Student: The target is profilin-1-like from Hemiscylliidae, and the binder is a nanobody, with each chain numbered sequentially from its first residue.
Target sequence: MAWMDYVDSLMTANGVGEVAIVGIGCKSIWAATKNGNFCKITCDQISALLGDIKVLQQNGIQLGDKKYTFVTTDCEQNSAANDWKWITISAKGDLKVSAVIHRTETSLILIEAANTDLKGPSLLEILQRTVNYLLANHI
Starting nanobody sequence: DVQLVESGGGVVQPGGSLRLSCVASGYTSKIFLMGWYRQAPGKEREKVAHIFRGGTTGYADSAKGRFTISRDESKNTVYLQMNSLRPEDTAAYYCRADILVEGADYWGQGTLVTVSS

Co-folded model of the target and the binder:
Amino acid sequence: MAWMDYVDSLMTANGVGEVAIVGIGCKSIWAATKNGNFCKITCDQISALLGDIKVLQQNGIQLGDKKYTFVTTDCEQNSAANDWKWITISAKGDLKVSAVIHRTETSLILIEAANTDLKGPSLLEILQRTVNYLLANHI
Amino acid sequence: DVQLVESGGGVVQPGGSLRLSCVASGYTSKIFLMGWYRQAPGKEREKVAHIFRGGTTGYADSAKGRFTISRDESKNTVYLQMNSLRPEDTAAYYCRADILVEGADYWGQGTLVTVSS
């Protein structure tokens, strides 16, 4: 499967710093930007993303060696624990770069801005084009 | 912007071969995927073959074993080698390029392939 082609394609967008694609079933990295933080994402971290969104909102998110603050999501507050399709997050620390996590049928795609100029909504728009392609092709 | 120009179509006997070419120009560095599609009279347009930016290829069942997609990066050209042609392969053949990060797709004008019985 050409998962690195999707990572490489997303990296061509201006302001994108790193990308990862992780499998929902296997809870492992399928492809990721080399020499970045996302290649260090663990099975436990993927499991946390797939868990209760209220925990993510309250406790934040750990990806690889970095911590993130939950910002917003597409889902309304309801009973479903992982009903969201996408979430936007912000890296903790001095540089608060935006990142987005989006679901497909079989995976999560994670994208992080290279700097603070590229904000969450724009980053989401970039990612959604790729996600829409994957969903249209039942991937 | 990307422009695609196909060539290589023509009339051929059953069992013959043709090689289609698609030259891409413009901002080709962001192309994610290129492919060949065809549309026969009275039928829906169908994918024939595709090639990803990284070189991975795929084929429709009707093309497997007979058609080969390939790329010459130095010429920004994608090829479709069509062997063992059948009357059922008669169609207009179109080149397509996708730039996923911009939500854009581009099509050529098409080249006609006729396989006479």
């Amino acid at each position: 499967m050409a998962w690195m082609d999707y990572v490489d394609s997303l990296m061509t967008a201006n302001g994108v710093g790193e990308v990862a694609i992780v499998g929902i079933g296997c809870k492992s990295i399928w492809a990721a930007t080399k020499n970045g933080n996302f290649c260090k994402i663990t099975c436990d971290q993927i499991s946390a993303l797939l868990g209760d969104i209220k925990v993510l909102q309250q406790n934040g998110i750990q990806l690889g060696d970095k911590k993130y603050t939950f910002v917003t999501t597409d889902c309304e507050q309801n009973s479903a624990a992982n009903d969201w399709k996408w979430i936007t997050i912000s890296a903790k620390g001095d540089l608060k770069v935006s990142a987005v996590i989006h679901r497909t049928e079989t995976s999560l795609i994670l994208i992080e801005a290279a700097n603070t100029d590229l904000k969450g909504p724009s980053l989401l728009e970039i990612l959604q084009r790729t996600v829409n392609y994957l969903l249209a092709n039942h991937i | 912007d990307v422009q695609l120009v196909e060539s290589g179509g023509g009339v051929v006997q059953p069992g013959g071969s043709l090689r289609l070419s698609c030259v891409a120009s413009g901002y080709t560095s962001k192309i994610f995927l290129m492919g060949w599609y065809r549309q026969a009279p009275g039928k829906e347009r169908e994918k024939v073959a595709h090639i990803f930016r990284g070189g991975t290829t795929g084929y429709a069942d009707s093309a497997k074993g007979r058609f080969t997609i390939s790329r010459d990066e130095s010429k920004n050209t994608v090829y479709l080698q069509m062997n063992s042609l059948r009357p059922e392969d008669t169609a207009a053949y179109y080149c397509r390029a996708d730039i996923l990060v911009e939500g854009a797709d581009y099509w050529g004008q098409g080249t006609l392939v006729t396989v006479s019985s």
All the structures and binding outcomes we discuss come from a structure prediction model, not from experiments. Take G103A first, in the CDR3 loop. Would you expect this mutation to help the nanobody engage the target?

Tutor: Yes, the prediction is that it helps, so G103A is carried forward. G103 has no side chain and only grazes the target's R129. In the model, A103 rests properly against R129, and the binder's D98 gains a hydrogen bond to the target's Y133 as well as contact with its ring. The likely reason is modest: alanine's methyl group gives this spot a small surface that glycine lacks.

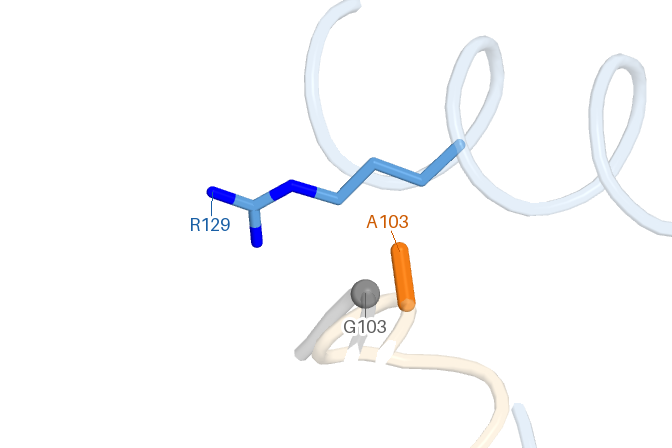
Close-up of G103A, with the old side chain in gray, the new one in orange and the target's R129 in blue. Only one of the repeated predictions is pictured each time, with dashes for its possible hydrogen bonds; the text counts only contacts that most of the models share.

Student: Next is R53H, in CDR2. What happens to binding when the nanobody carries it?

Tutor: Binding is predicted to deteriorate badly, so the G103A design remains the best so far. R53 makes only light contact with the target's D5 and T12, yet with H53 the model no longer finds a docking arrangement it trusts. Arginine is long and positively charged, while histidine is shorter and mostly neutral. Losing a positive charge near the acidic D5 may be part of the cost, though such slight contacts hardly account for so large a drop.

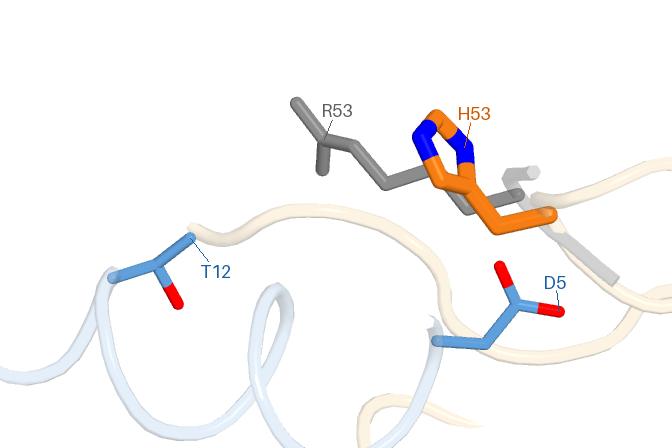
Close-up of R53H, with the target's D5 and T12.

Student: Now a double variant in CDR2, F52K/T56Y. How does it fare against the best design so far?

Tutor: Much worse, by the prediction, and it is dropped. F52 lies against the target's A2, D5 and I139, while T56 just brushes D5. With both mutations the predicted complex loses its reliable placement. A plausible reason is that K52 swaps an aromatic ring for a charged chain beside the nonpolar A2 and I139. But the two mutations were only tried together, so the blame can't be divided between K52 and Y56.

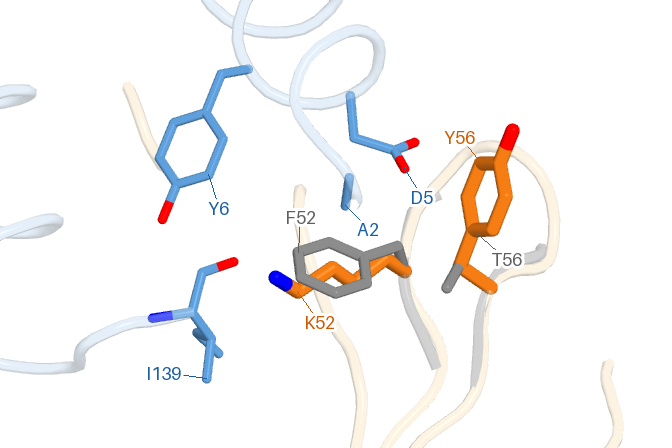
Close-up of F52K/T56Y laid onto the earlier design's pose, with the target's A2, D5, Y6 and I139.

Student: Moving to CDR1, is the K30S variant a stronger binder than the best design so far?

Tutor: No, it is predicted to be far weaker, and K30 stays. The lysine's long side chain lies along the target's T12. Serine is much shorter and uncharged, so it probably can't cover the same ground. The model gives no dependable pose for this variant, so we can't see what S30 would touch instead.

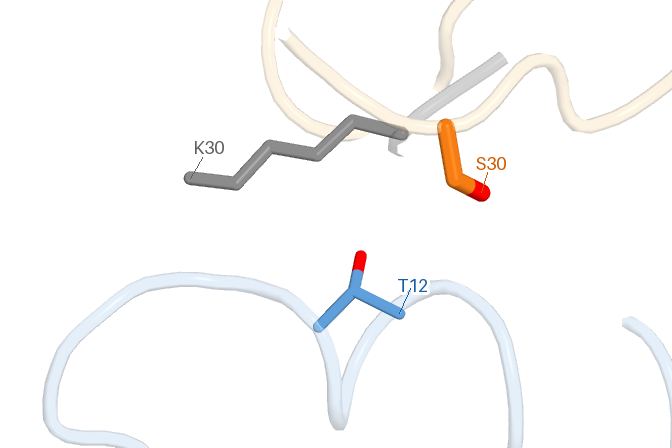
Close-up of K30S, with the target's T12.

Student: Then two mutations in CDR3, D98Y/A103V. How is binding affected?

Tutor: It isn't, really: the prediction is about level, and the best design so far keeps D98 and A103. D98 both hydrogen-bonds to the target's Y133 and touches its ring. Y98 gives up that hydrogen bond but still lies against Y133, and V103 stays against R129 as A103 did. Perhaps contact between the two aromatic rings makes up for the lost hydrogen bond. As a pair, the mutations could also be hiding opposite effects.

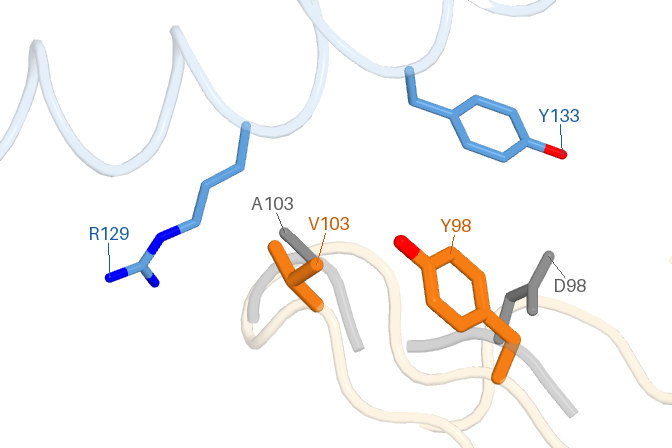
Close-up of D98Y/A103V, with the target's R129 and Y133.

Student: What about L100I, also in CDR3? Would you expect it to help?

Tutor: Yes, and by a large margin in the prediction, so I100 joins the best design so far. What is striking is how little the contacts change. Both L100 and I100 nestle among the target's Y6, S9, T130 and Y133. The two side chains are equally greasy and differ only in where they branch. Isoleucine's shape may suit this pocket better, but the contact list doesn't show why the gain is so large.

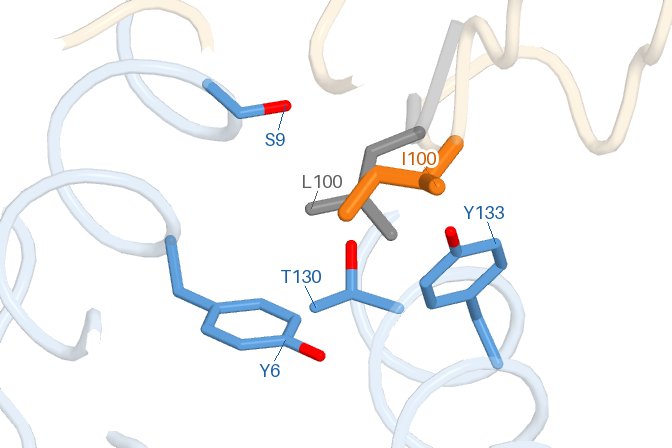
Close-up of L100I, with the target's Y6, S9, T130 and Y133.

Student: The next variant pairs a CDR2 mutation with a CDR3 one, G54S/D105F. What happens to binding?

Tutor: It is predicted to improve, and both mutations are carried forward. G54 already holds the target's D5 through a backbone hydrogen bond. S54 keeps that bond and adds a second from its side chain, a natural match between a hydroxyl and an acid. D105 has no lasting contact with the target, whereas F105 lies against Y133, one aromatic ring beside another. Either change could plausibly help, but nothing here separates their shares.

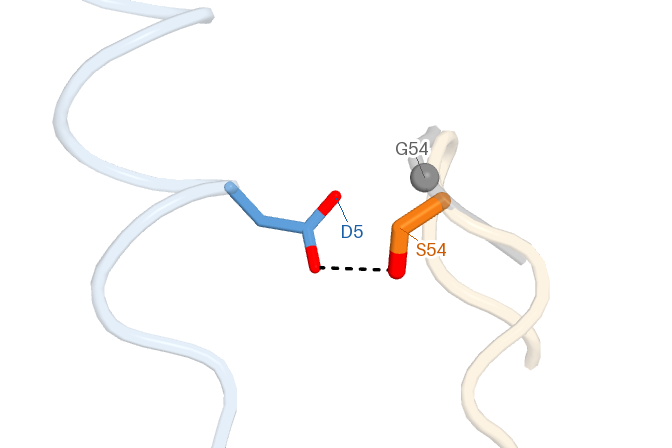
Close-up of the G54S part of G54S/D105F, with the target's D5.

Student: Now E102D in CDR3, which only shortens an acidic side chain. How does it compare with the best design so far?

Tutor: About equally, in the prediction, so E102 stays. Either acid merely skims the target's R129. Elsewhere, the model loses the hydrogen bond from K30's side chain to the backbone of the target's T12, along with V101's contact with A13, yet the predicted outcome doesn't move. With the charge unchanged and the contact so light, a small effect seems reasonable.

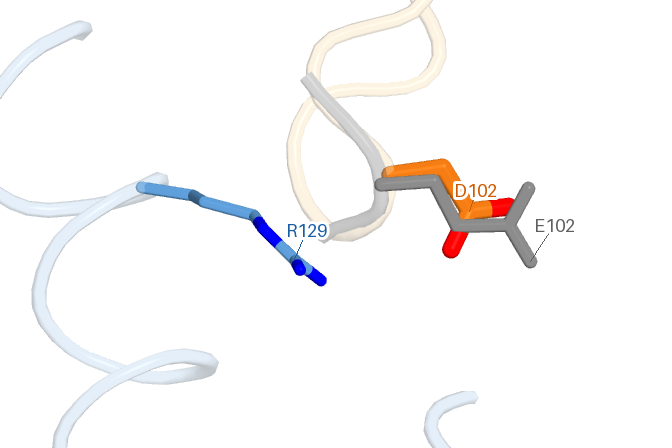
Close-up of E102D, with the target's R129.

Student: Back to CDR1 for S29Y. Is this variant a stronger binder?

Tutor: No, it is predicted to be much weaker, and S29 is kept. S29 is small and only just reaches the target's T12. Tyrosine puts a large ring there, next to K30, and the model then fails to place the nanobody with any certainty. Crowding is the likeliest explanation, but without a trustworthy pose it remains a guess.

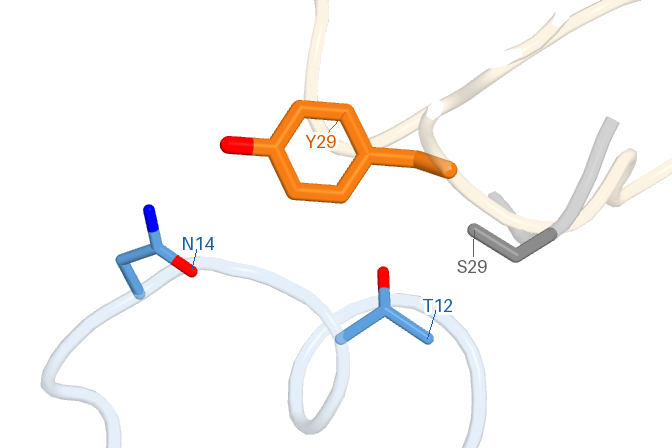
Close-up of S29Y laid onto the earlier design's pose, with the target's T12 and N14.

Student: Here is another pair, F32Y in CDR1 with D98F in CDR3. How is binding affected?

Tutor: Strongly for the worse, the model predicts, so neither is kept. F32 sits among the target's D5, Y6, S9 and Y133, and D98 bonds to Y133. Y32 would bring a polar hydroxyl into a largely greasy contact, and F98 can't make D98's hydrogen bond. Either could hurt, and since the model offers no firm pose for the pair, the contacts can't tell us which matters more.

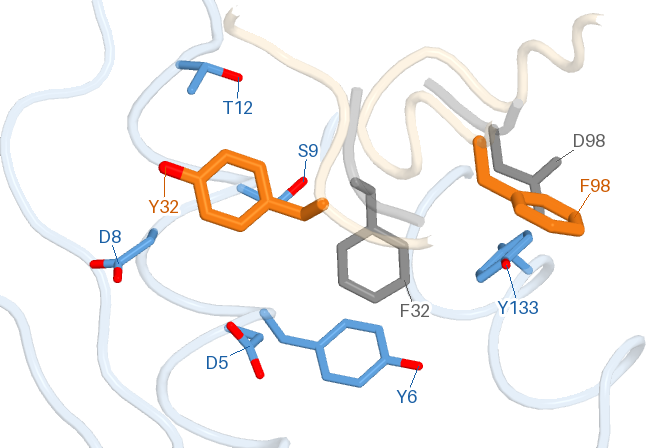
Close-up of F32Y/D98F, with the target's D5, Y6, D8, S9, T12 and Y133.

Student: Then D98N tests position 98 alone. Would you expect it to help?

Tutor: No, it should hinder engagement severely, according to the prediction, and D98 stays. Asparagine is almost the same size as aspartate and can still form hydrogen bonds, but it has no negative charge. Lost charge can't be the whole story, though, because uncharged Y98 came out level when paired with V103 in an earlier background. Y98 had a ring to lay against the target's Y133, which N98 lacks. The model's pose for N98 is too uncertain to settle the matter.

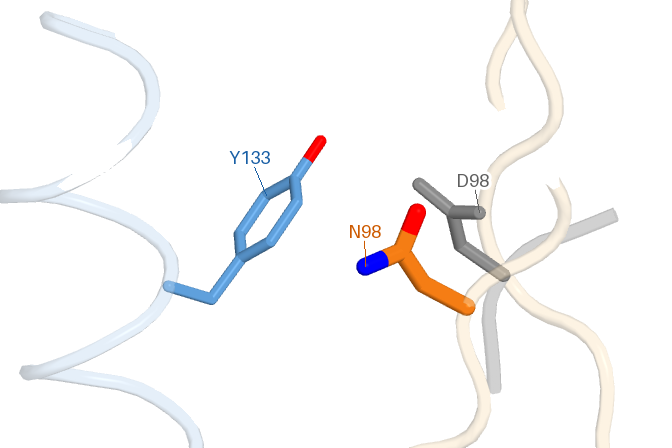
Close-up of D98N, with the target's Y133.

Student: What happens to binding with S54W, in CDR2?

Tutor: It probably deteriorates sharply, so S54 remains. S54 makes two hydrogen bonds to the target's D5, one from its backbone and one from its side chain. Tryptophan is far bulkier and has no hydroxyl, and the predicted docking becomes unreliable. Its size is the simplest suspect in a spot that accepts glycine or serine.

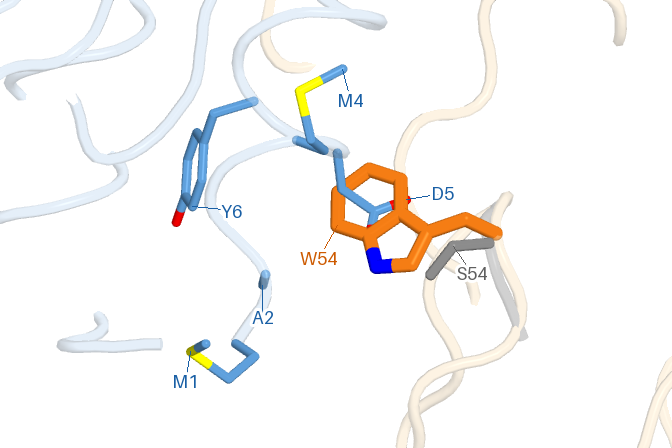
Close-up of S54W laid onto the earlier design's pose, with the target's M1, A2, M4, D5 and Y6.

Student: And F32W, which trades one aromatic for a larger one in CDR1? How does it fare?

Tutor: Far worse than the best design so far, by the prediction, so F32 is retained. This time the model does show a pose. W32 leaves Y6 and Y133 and lies against the target's D8, S9 and T12 instead, with a hydrogen bond to the backbone of D5. Around it, I100 loses T130 and V101 loses its backbone bond to R129. The larger ring seems not to fit where phenylalanine did, and neighboring contacts shift with it.

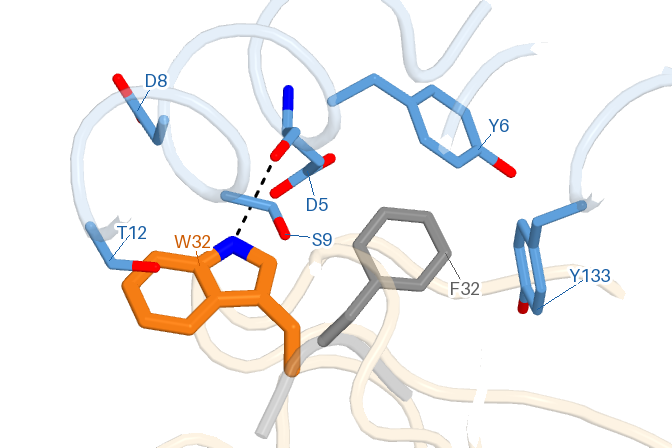
Close-up of F32W, with the target's D5, Y6, D8, S9, T12 and Y133.

Student: Next, V101L in CDR3, a slightly larger greasy side chain. Is it a stronger binder?

Tutor: No, weaker, the model predicts, though this is a plain loss rather than a collapse. V101 touches the target's L10 and A13, and its backbone bonds to R129. L101 keeps the backbone bond but loses both side-chain contacts. K30 also lets go of T12, and F32 of Y133. Leucine's extra length may be what this spot can't take.

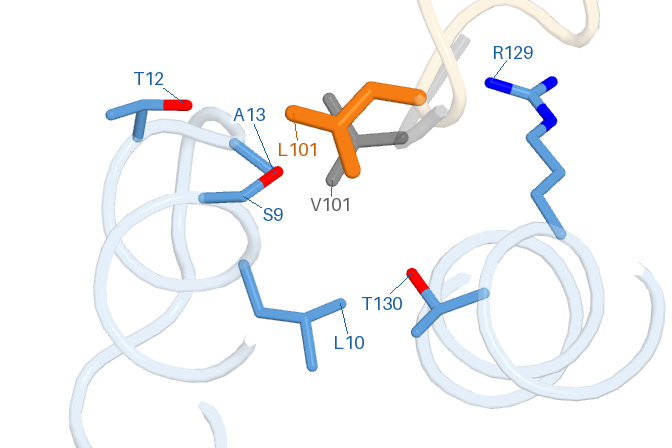
Close-up of V101L, with the target's S9, L10, T12, A13, R129 and T130.

Student: And V101Q, at the same position? How is binding affected?

Tutor: Negatively, in the prediction, and again plainly rather than drastically, so V101 stays. Q101 gains hydrogen bonds to the target's S9 and T130 and keeps the backbone bond to R129. It gives up L10 and A13, however, while K30 loses T12 and A103 loses R129. New polar contacts apparently don't repay the lost greasy ones.

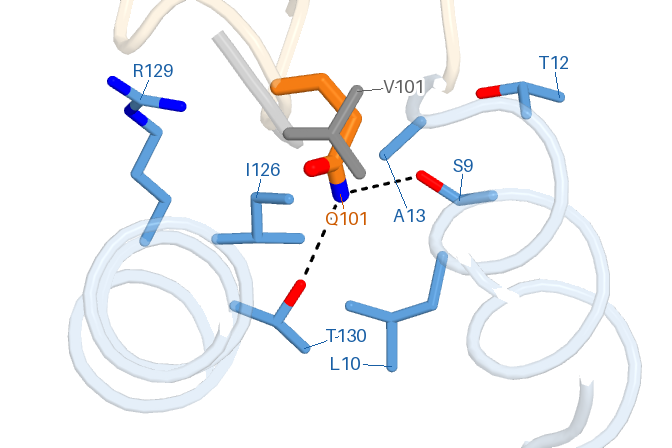
Close-up of V101Q, with the target's S9, L10, T12, A13, I126, R129 and T130.

Student: F32G removes the CDR1 ring altogether. Would you expect it to help?

Tutor: No, it is predicted to be greatly harmful, and F32 stays. F32 touches the target's D5, Y6, S9 and Y133, while G32 barely meets S9. A few contacts appear elsewhere, such as the binder's R96 bonding to N137, but they don't compensate. Glycine simply has no side chain to fill the space the ring occupied.

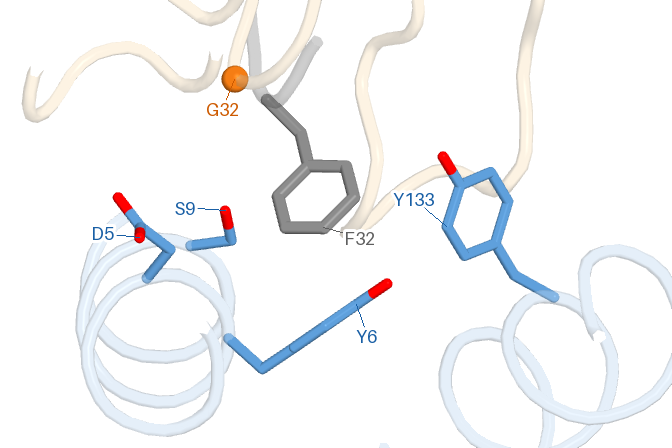
Close-up of F32G, with the target's D5, Y6, S9 and Y133.

Student: What about I100T in CDR3?

Tutor: Binding is predicted to fall steeply, so I100 is kept. I100 lies against the target's Y6, T130 and Y133. Threonine also branches close to the backbone, but it is smaller and carries a hydroxyl, and the model can't position this variant with confidence. The loss of greasy surface is the likely reason.

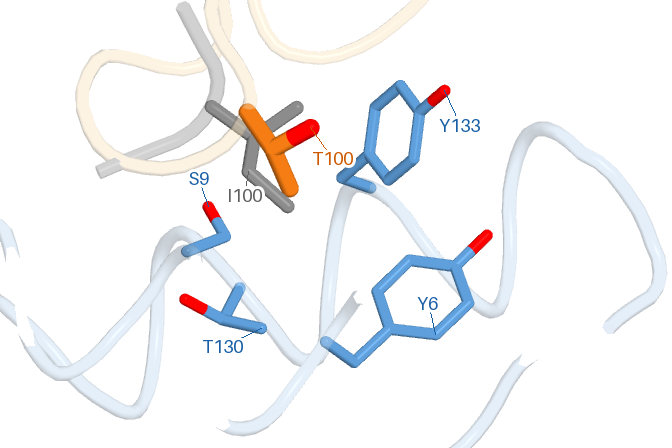
Close-up of I100T, with the target's Y6, S9, T130 and Y133.

Student: That was the last variant. Which design stands as the best overall?

Tutor: The one carrying G103A, L100I, G54S and D105F, which is predicted to bind far better than the starting nanobody.
Final nanobody sequence: DVQLVESGGGVVQPGGSLRLSCVASGYTSKIFLMGWYRQAPGKEREKVAHIFRSGTTGYADSAKGRFTISRDESKNTVYLQMNSLRPEDTAAYYCRADIIVEAAFYWGQGTLVTVSS

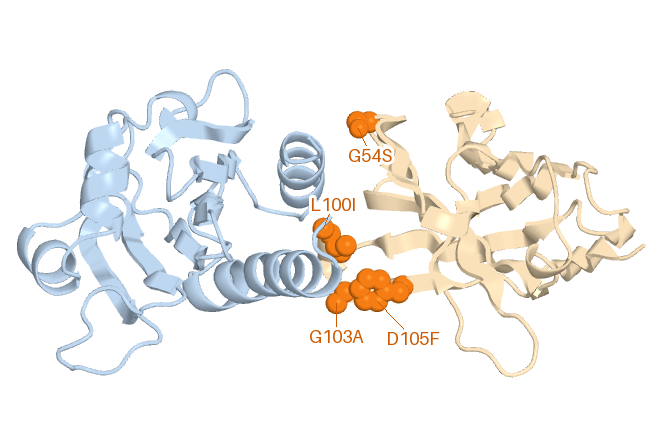
The whole final complex, with the target in pale blue, the binder in pale orange and the side chains that differ from the start as orange spheres.

Student: So what does this target want from a binder?

Tutor: The predictions favor a greasy center with polar contacts around it. At position 32, keep phenylalanine against the target's D5, Y6, S9 and Y133: tryptophan and glycine each fail alone, and tyrosine fails in a pair. Position 100 needs a greasy side chain, with isoleucine well ahead of leucine and threonine a poor choice. Position 101 favors valine, which reaches L10 and A13, over leucine or glutamine.

Around that center, keep K30 by T12, and leave S29 small beside it. R53 also looks worth keeping, though its contacts don't fully say why. Position 54 should stay small near D5: serine adds a hydrogen bond, but its gain came together with F105, and tryptophan is too much. Aspartate is the safest choice at 98, facing Y133. Asparagine fails there, while tyrosine was tolerated alongside V103. A small side chain at 103 helps against R129, and 102 accepts either acid. Be wary of replacing F52 with lysine, though that was tested only together with T56Y.

Above all, avoid bulk where the loops sit close to the target and polar swaps in the greasy center. These are patterns in predictions, and whether any of these designs really binds is still unknown.